Student: The target is a Cse3 family CRISPR-associated protein from Paracoccaceae.

Target sequence: MRDYILRVPADMDLSQRTPLKNAVAALFGDRYEAGRPRYLFSPDPLVMDGPWVRVRACIGAAPEVARGFVAEAATPMLDAGRKIEAAAWVAMKARVFRKESDLKDRVLAGLARYRDVFAPAVDLADYSVDPDIGIARMERGRERFGRAYGRISFSGTITNEPVLMALLTAGIGAAKAYGFGLVSIMNREDDLD

Starting binder sequence: DEVTEEEIEEALSLYPSIKKVKNREREGEIQALVFFKSGYAVWMTPEQFRELIRMKKEELASQ

The two are predicted to dock like this:
């Protein structure tokens, strides 16, 4: 598992996920090979300013052509007992076609449940859901649709590295092909100084 | 060949998300280890680091 950090154009509208998907594909190729995903990608949930995008190369994916800026992230230590901080942009499975008065409450409740997804791998100290949700727009063939999304974050101590690695590699939630579900992790006490 | 203190100071002024930059050996070469304020780090060759600076300057000049 290798993570890369990309810089995309500063004026890219990240609520429109097809341009982001295309920018990543230009550097890493098609996301799928023989029906299997080659990488995850997401606007980096740990970097809040600037147009930074994280790509997690899982199976044989690597940057194919040096167009624009691509750098390799330092690999976090994931041994059991390590303290971590993590965040992710997570999309809901249900598509949004119409205005709904309870959308925010349903999204926040749904994102809160991802605590249970990480509990088998991490002894959680904190888990939170950012109350500012969004709607991302996507295109698939001739279809245009939206998905609601938000940001989860948590900290804790790793208890099961294989289970955590599976979650990091597979990603969580919906719309992974459009840059959701990549869990960015860093070690709290990993001082490389 | 490694990135200079002047280049580091310039990058810090151009990129508010960057916390600090350290020259470190990686696989027999000196690279910049770029720490973000969020706490994660990214490896950059000196050429990549200087390109990062040039890119931001060009972006600002076009505004």
């Amino acid at each position: 598992m290798r993570d890369y950090i990309l810089r995309v154009p500063a004026d890219m509208d990240l609520s429109q996920r097809t341009p982001l998907k295309n920018a990543v594909a230009a550097l890493f190729g098609d996301r799928y090979e023989a029906g299997r995903p080659r990488y995850l990608f997401s606007p980096d949930p740990l970097v809040m300013d600037g147009p930074w995008v994280r790509v997690r190369a899982c199976i044989g994916a690597a940057p194919e052509v040096a167009r624009g800026f691509v750098a390799e992230a330092a690999t976090p230590m994931l041994d059991a007992g390590r303290k971590i901080e993590a965040a992710a942009w997570v999309a809901m499975k249900a598509r949004v076609f119409r205005k709904e008065s309870d959308l925010k409450d349903r999204v926040l409740a749904g994102l809160a449940r991802y605590r249970d997804v990480f509990a088998p791998a991490v002894d959680l100290a904190d888990y939170s859901v950012d109350p500012d949700i969004g709607i991302a727009r996507m295109e698939r063939g001739r279809e245009r649709f939206g998905r609601a999304y938000g940001r989860i974050s948590f900290s804790g101590t790793i208890t099961n590295e294989p289970v955590l690695m599976a979650l990091l590699t597979a990603g969580i939630g919906a719309a992974k092909a459009y840059g959701f579900g990549l869990v960015s992790i860093m070690n709290r006490e990993d001082d490389l100084d | 060949d490694e990135v200079t203190e002047e280049e580091i100071e310039e990058a810090l002024s151009l990129y508010p998300s960057i916390k600090k930059v350290k020259n470190r050996e990686r696989e027999g070469e000196i690279q910049a280890l770029v720490f973000f304020k969020s706490g994660y780090a990214v490896w950059m060759t000196p050429e990549q680091f200087r390109e990062l600076i040039r890119m931001k300057k060009e972006e600002l000049a076009s505004q």

Tutor: Every structure and every effect on binding here is a computational prediction, not a measurement.

Student: Does Y15Q+S38W in the binder make its association with the target less stable?

Tutor: No, the predicted association becomes more stable. Binder loop residue S38 touches target L46 and hydrogen-bonds to its backbone. Tryptophan gives up that bond but covers target L46, V47 and W52, probably burying more nonpolar surface. Glutamine at binder position 15 only grazes target W52, where tyrosine packed. Both mutations carry forward into the parent sequence.

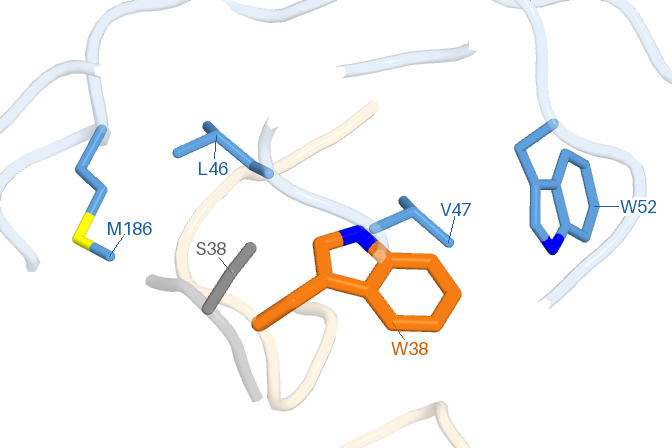
S38W beside target L46, V47 and W52, with the old side chain gray, the new one orange and target residues blue. Only one of the repeated predictions is pictured each time, with dashes for its possible hydrogen bonds; a bond that most other predictions lack is treated as absent in the text.

Student: Would R26E+A41Y improve, impair or maintain binding?

Tutor: It likely impairs binding severely, and no reliable bound arrangement emerges. In the parent sequence, R26 forms a salt bridge with target E72, while the A41 backbone bonds to target A74 and N187. Glutamate could repel E72 and tyrosine could crowd the paired strands, but this step cannot separate the two.

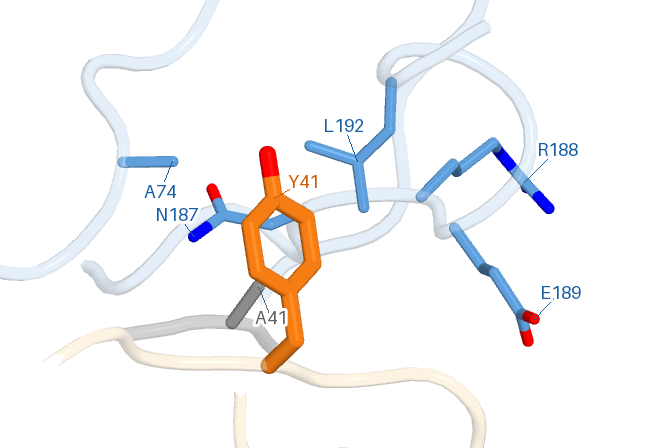
A41Y with target A74, N187 and L192.

Student: Does W38S make this a weaker binder?

Tutor: Yes, it is predicted to be weaker, so W38 stays. Serine regains its bond to the backbone of target L46 but loses target V47 and W52. This lone mutation suggests that broad nonpolar coverage is worth more here than that hydrogen bond.

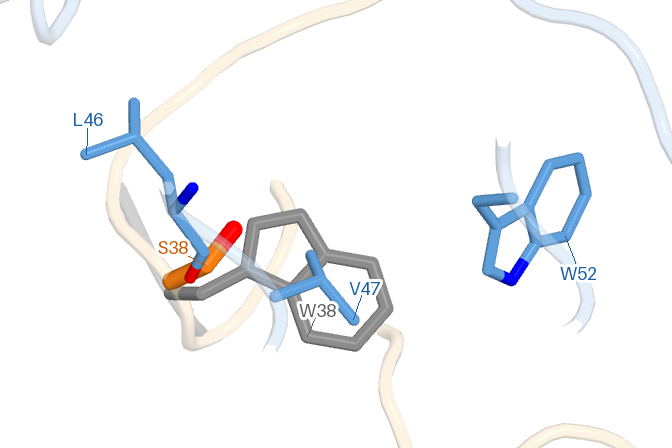
W38S with target L46, V47 and W52.

Student: Does F35Y+Y40H destabilize the association?

Tutor: No, computed stability is about the same, and the parent sequence stands. Binder Y35 keeps phenylalanine's contacts with target E189 and L192 and adds a hydrogen bond to D193. Binder Y40 lies against target I5, D44, L46 and V47, whereas histidine hardly reaches the surface. A gain may be offsetting a loss.

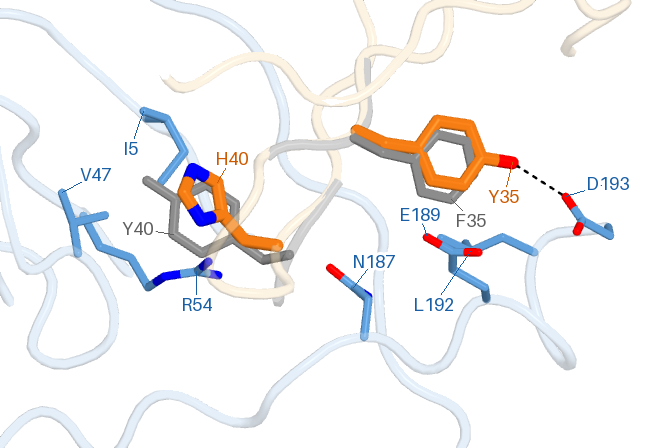
F35Y+Y40H with target I5, V47, E189, L192 and D193.

Student: What is your estimate for E51Q?

Tutor: It likely improves binding, and joins the parent sequence. In the binder's second helix, E51 only brushes target F69. Glutamine settles against that ring and hydrogen-bonds to the backbone of target G68. A neutral amide can donate a hydrogen bond, unlike a carboxylate, and is probably easier to tuck beside a ring.

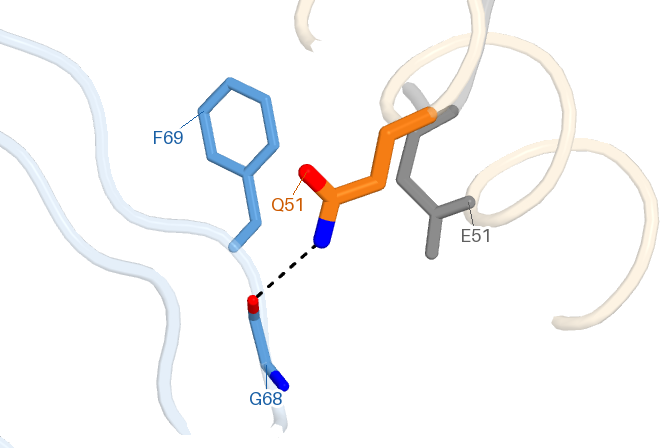
E51Q with target G68 and F69.

Student: Is the binder weaker with K19T+K20D?

Tutor: Yes, weaker in the prediction. On the binder's first strand, K19 forms a salt bridge with target E189, and K20 with E189 and D193. Neither replacement holds a steady contact, which suggests that this acidic patch prefers positive partners.

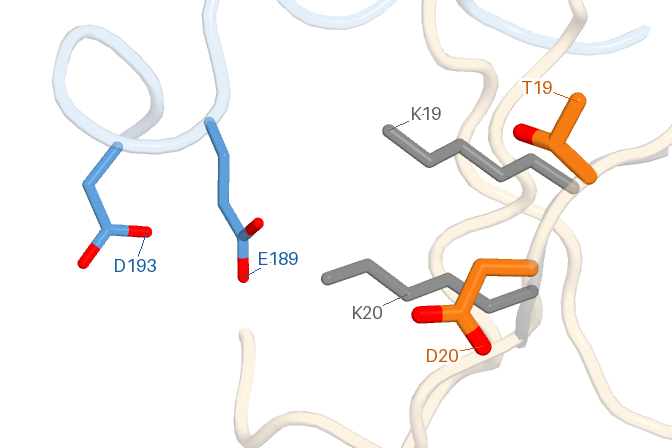
K19T+K20D with target E189 and D193.

Student: Does K20Y+M44Y make the complex less stable?

Tutor: Yes, the modelled complex is much less stable. Binder Y20 touches target E189 but cannot form lysine's salt bridges. On the binder's third strand, Y44 keeps methionine's contact with target F69 and adds A71, while binder Q51 loses its bond to target G68. Lost charge, a bulky ring disturbing its neighbors, or both could be responsible.

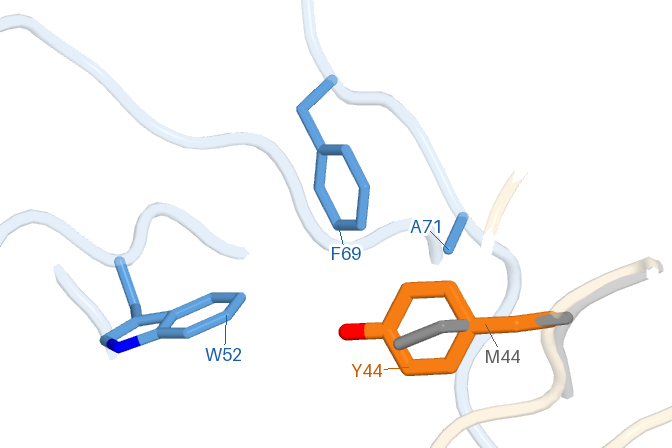
M44Y with target W52, F69 and A71.

Student: Should W38K+E59D improve, impair or maintain binding?

Tutor: It likely impairs binding greatly. Binder W38 rests on target V47 and W52, but lysine merely skims L46 and M186, and the backbone bonds from binder G39 and A41 to target N187 disappear. Aspartate preserves the salt bridge from binder position 59 to target R7, so losing tryptophan is the more plausible cause.

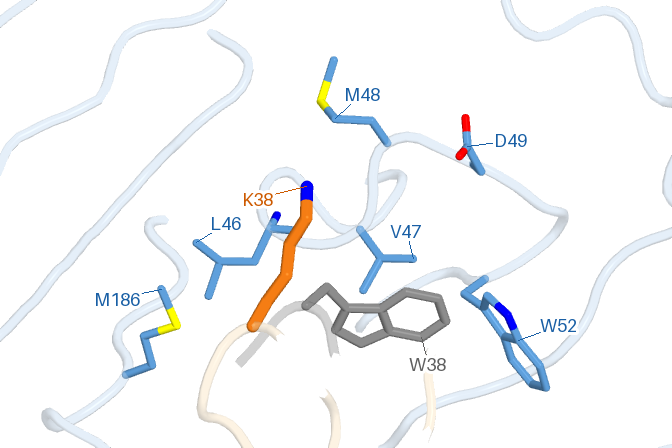
W38K with target L46, V47, W52 and M186.

Student: Does W38V+M44I weaken the binder?

Tutor: Yes, it is predicted to be far weaker, and cannot be placed on the target with confidence. Valine may be too short to span target V47 and W52 as tryptophan does, and branched isoleucine may fit target F69 less well than flexible methionine. Without a dependable structure, both ideas remain guesses.

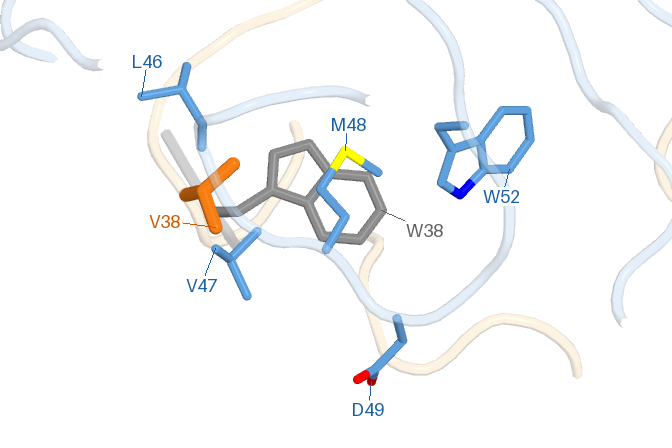
W38V with target L46, V47 and W52.

Student: Is the association less stable with F35I+E59D?

Tutor: Yes, predicted stability falls. On the binder's second strand, F35 lies against target E189 and L192, while isoleucine reaches only L192. Binder D59 again keeps the salt bridge to target R7. The ring's broader face may matter, though shortening the acid could also contribute.

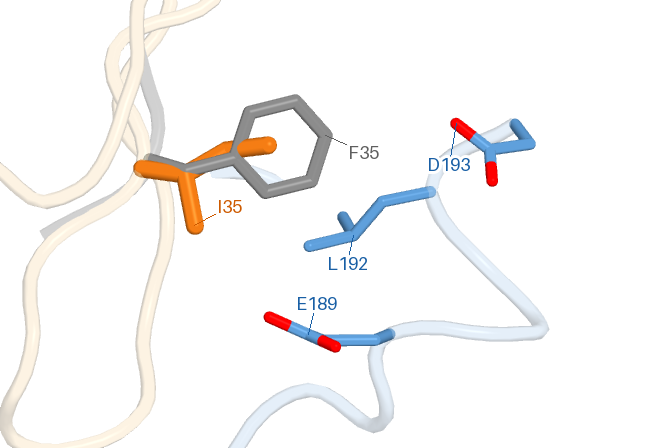
F35I with target E189, L192 and D193.

Student: How would you expect G39T+A41L to affect binding?

Tutor: It likely impairs binding severely. Both third-strand positions keep their backbone bonds, and the larger side chains add contacts: threonine with target M186, leucine with target N187 and L192. Yet binder K19 loses its salt bridge to target E189, and binder K20 and K22 lose theirs to target D193. The extra bulk may displace the target's acidic tail.

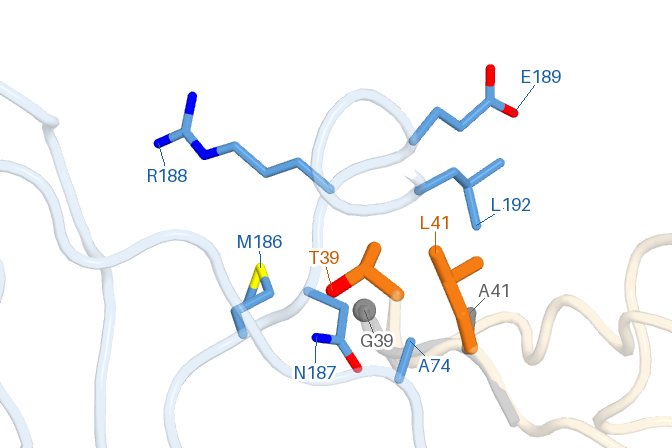
G39T+A41L with target A74, M186, N187 and L192.

Student: Does Q15Y+E58A make a weaker binder?

Tutor: No, predicted binding is essentially unchanged, and the parent sequence is kept. Tyrosine restores packing against target W52, which glutamine only grazes, with no evident benefit. Binder position 58 has no lasting contact as either glutamate or alanine.

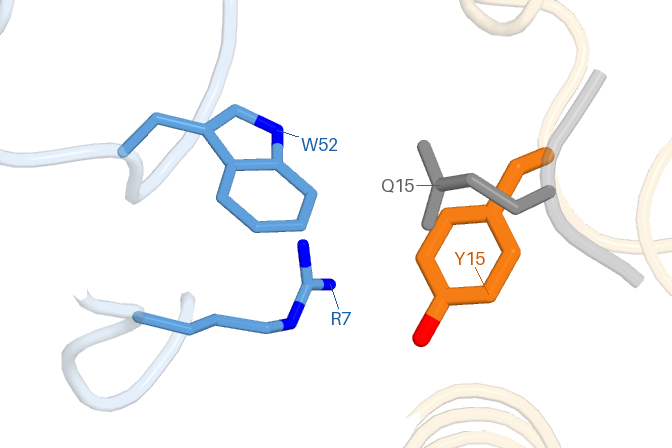
Q15Y with target R7 and W52.

Student: Does M55W destabilize the complex?

Tutor: Yes, computed stability drops sharply. Binder M55, in the second helix, fits against target R7 and F69. Tryptophan retains only F69, and binder Q51, a helical turn away, loses its hold on target G68 and F69. The large, rigid ring probably crowds a site that suits a flexible chain.

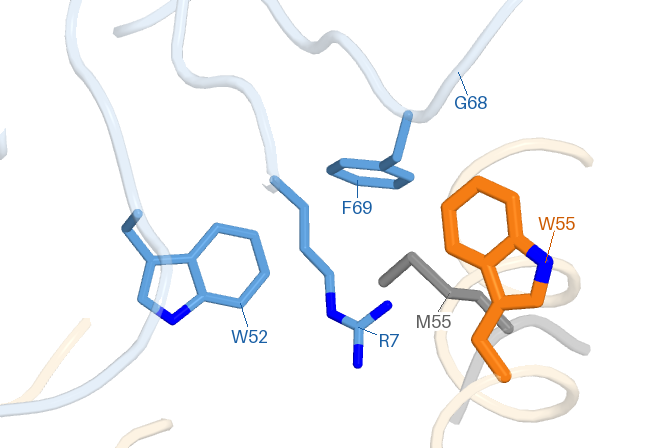
M55W with target R7, G68 and F69.

Student: Would K22E+L52F improve, impair or maintain binding?

Tutor: It likely impairs binding. Binder L52 touches target F69, and phenylalanine also reaches target W52. However, reversing the charge of binder K22 removes its salt bridge to target D193, and binder K20 loses that partner too. Repulsion may outweigh the added packing, or the ring itself may fit poorly.

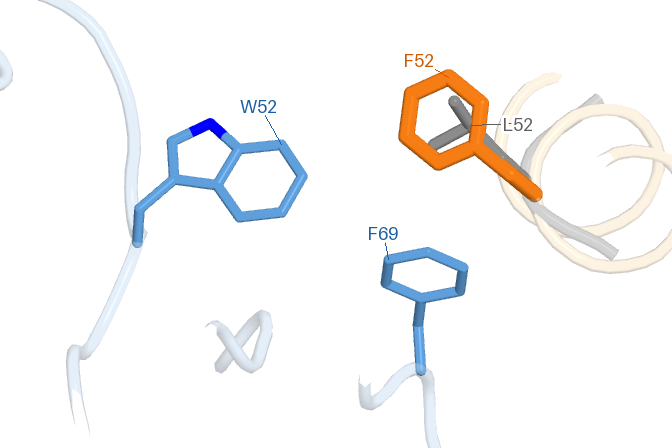
L52F with target W52 and F69.

Student: Is binding weaker with A41F+V42K?

Tutor: Yes, it is expected to be far weaker, with no trustworthy model of the complex. In the parent sequence, A41 pairs its backbone with target A74, and V42 nestles against target I5 and A71. Phenylalanine may obstruct the pairing, while lysine would bring a charge into a nonpolar site.

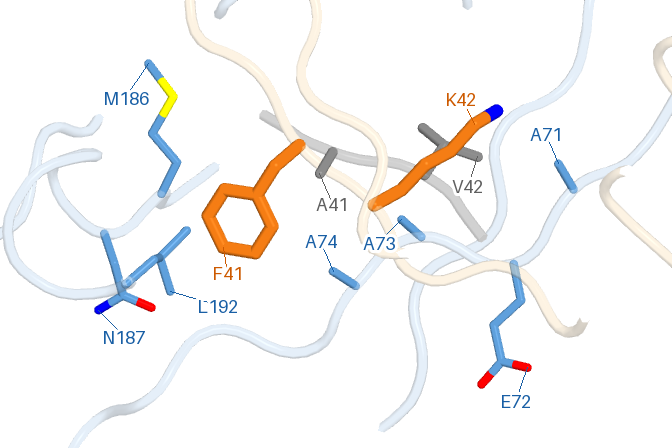
A41F+V42K with target A71, A74, N187 and L192.

Student: Does G39A+Q51A make the association less stable?

Tutor: Yes, the modelled association is less stable. Binder A39 touches target M186 but lacks glycine's backbone bond to target N187. Binder A51 gives up glutamine's contacts with target G68 and F69. Either loss could explain the result.

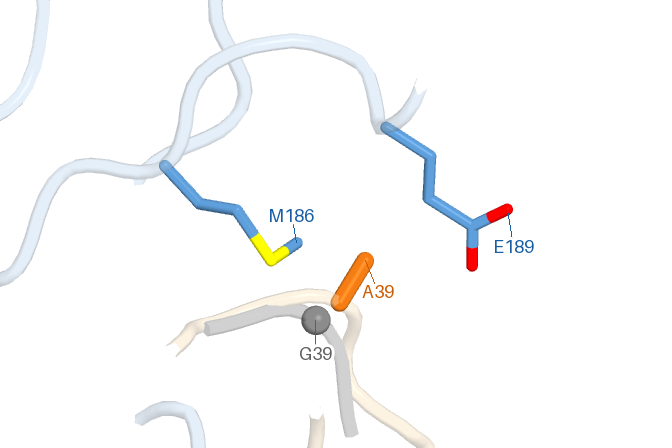
G39A with target M186 and E189.

Student: What is your estimate for R24K+E27R?

Tutor: It likely improves binding, and both mutations enter the parent sequence. Binder R24 only brushes target L192 and D193, whereas lysine hydrogen-bonds to the D193 backbone. Binder loop residue E27 has no steady partner, but arginine forms a salt bridge with target E72, despite lying near positively charged target R2. Either mutation could supply the gain. Binder K20 loses its bridge to target D193, so that pairing appears dispensable.

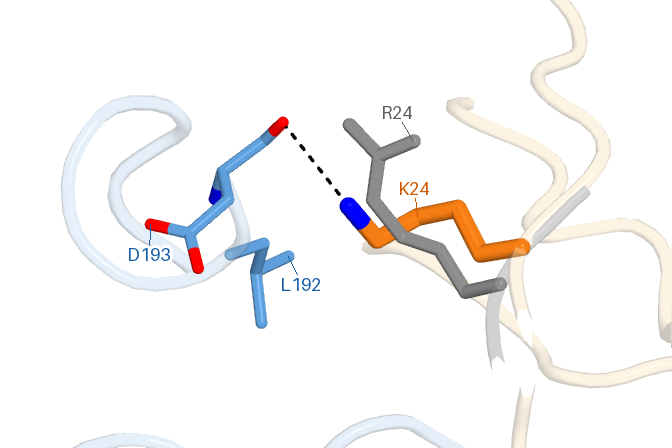
R24K with target L192 and D193.

Student: Which design comes out best overall?

Tutor: The one carrying Y15Q+R24K+E27R+S38W+E51Q. It is predicted to bind far better than the starting design, and its interface is modelled with confidence.

Final binder sequence: DEVTEEEIEEALSLQPSIKKVKNKERRGEIQALVFFKWGYAVWMTPEQFRQLIRMKKEELASQ

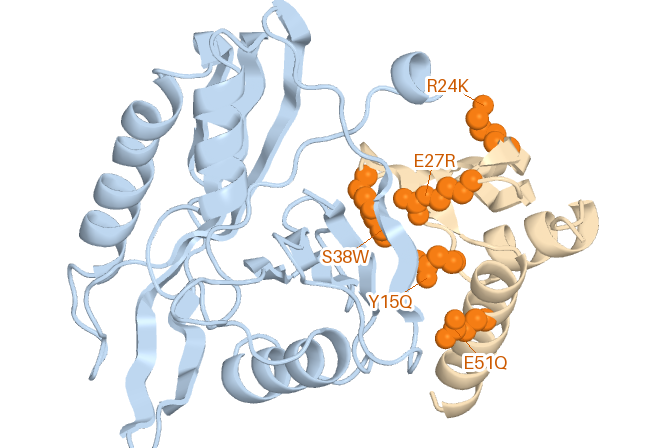
The whole final complex, with the target pale blue, the binder pale orange and side chains that differ from the start as orange spheres.

Student: What does this target want from a binder?

Tutor: The predictions favor a central binder strand whose backbone pairs with the target: binder G39 with target N187, A41 with A74, and W43 with E72. Keep binder positions 39 and 41 small. Every step that enlarges either fares worse, although each involves another mutation.

Around that strand, they favor nonpolar side chains sized to their sites. Binder W38 covers target L46, V47 and W52, with binder Y40 and V42 against target I5 and an aromatic ring at binder position 35 against target L192. Target F69 is met by binder M44, L52 and M55, and by neutral Q51, which also bonds to target G68. At the edges, they favor positive charge: binder K19 and K20 toward target E189, K24 toward D193, and R26 and R27 toward E72.

Avoid acids at binder positions 20, 22 and 26 and a charge at 42, though that evidence comes from paired mutations. Single mutations give the clearest warnings, against serine at 38 and tryptophan at 55: the same large ring that helps predicted binding in the loop harms it greatly in the helix.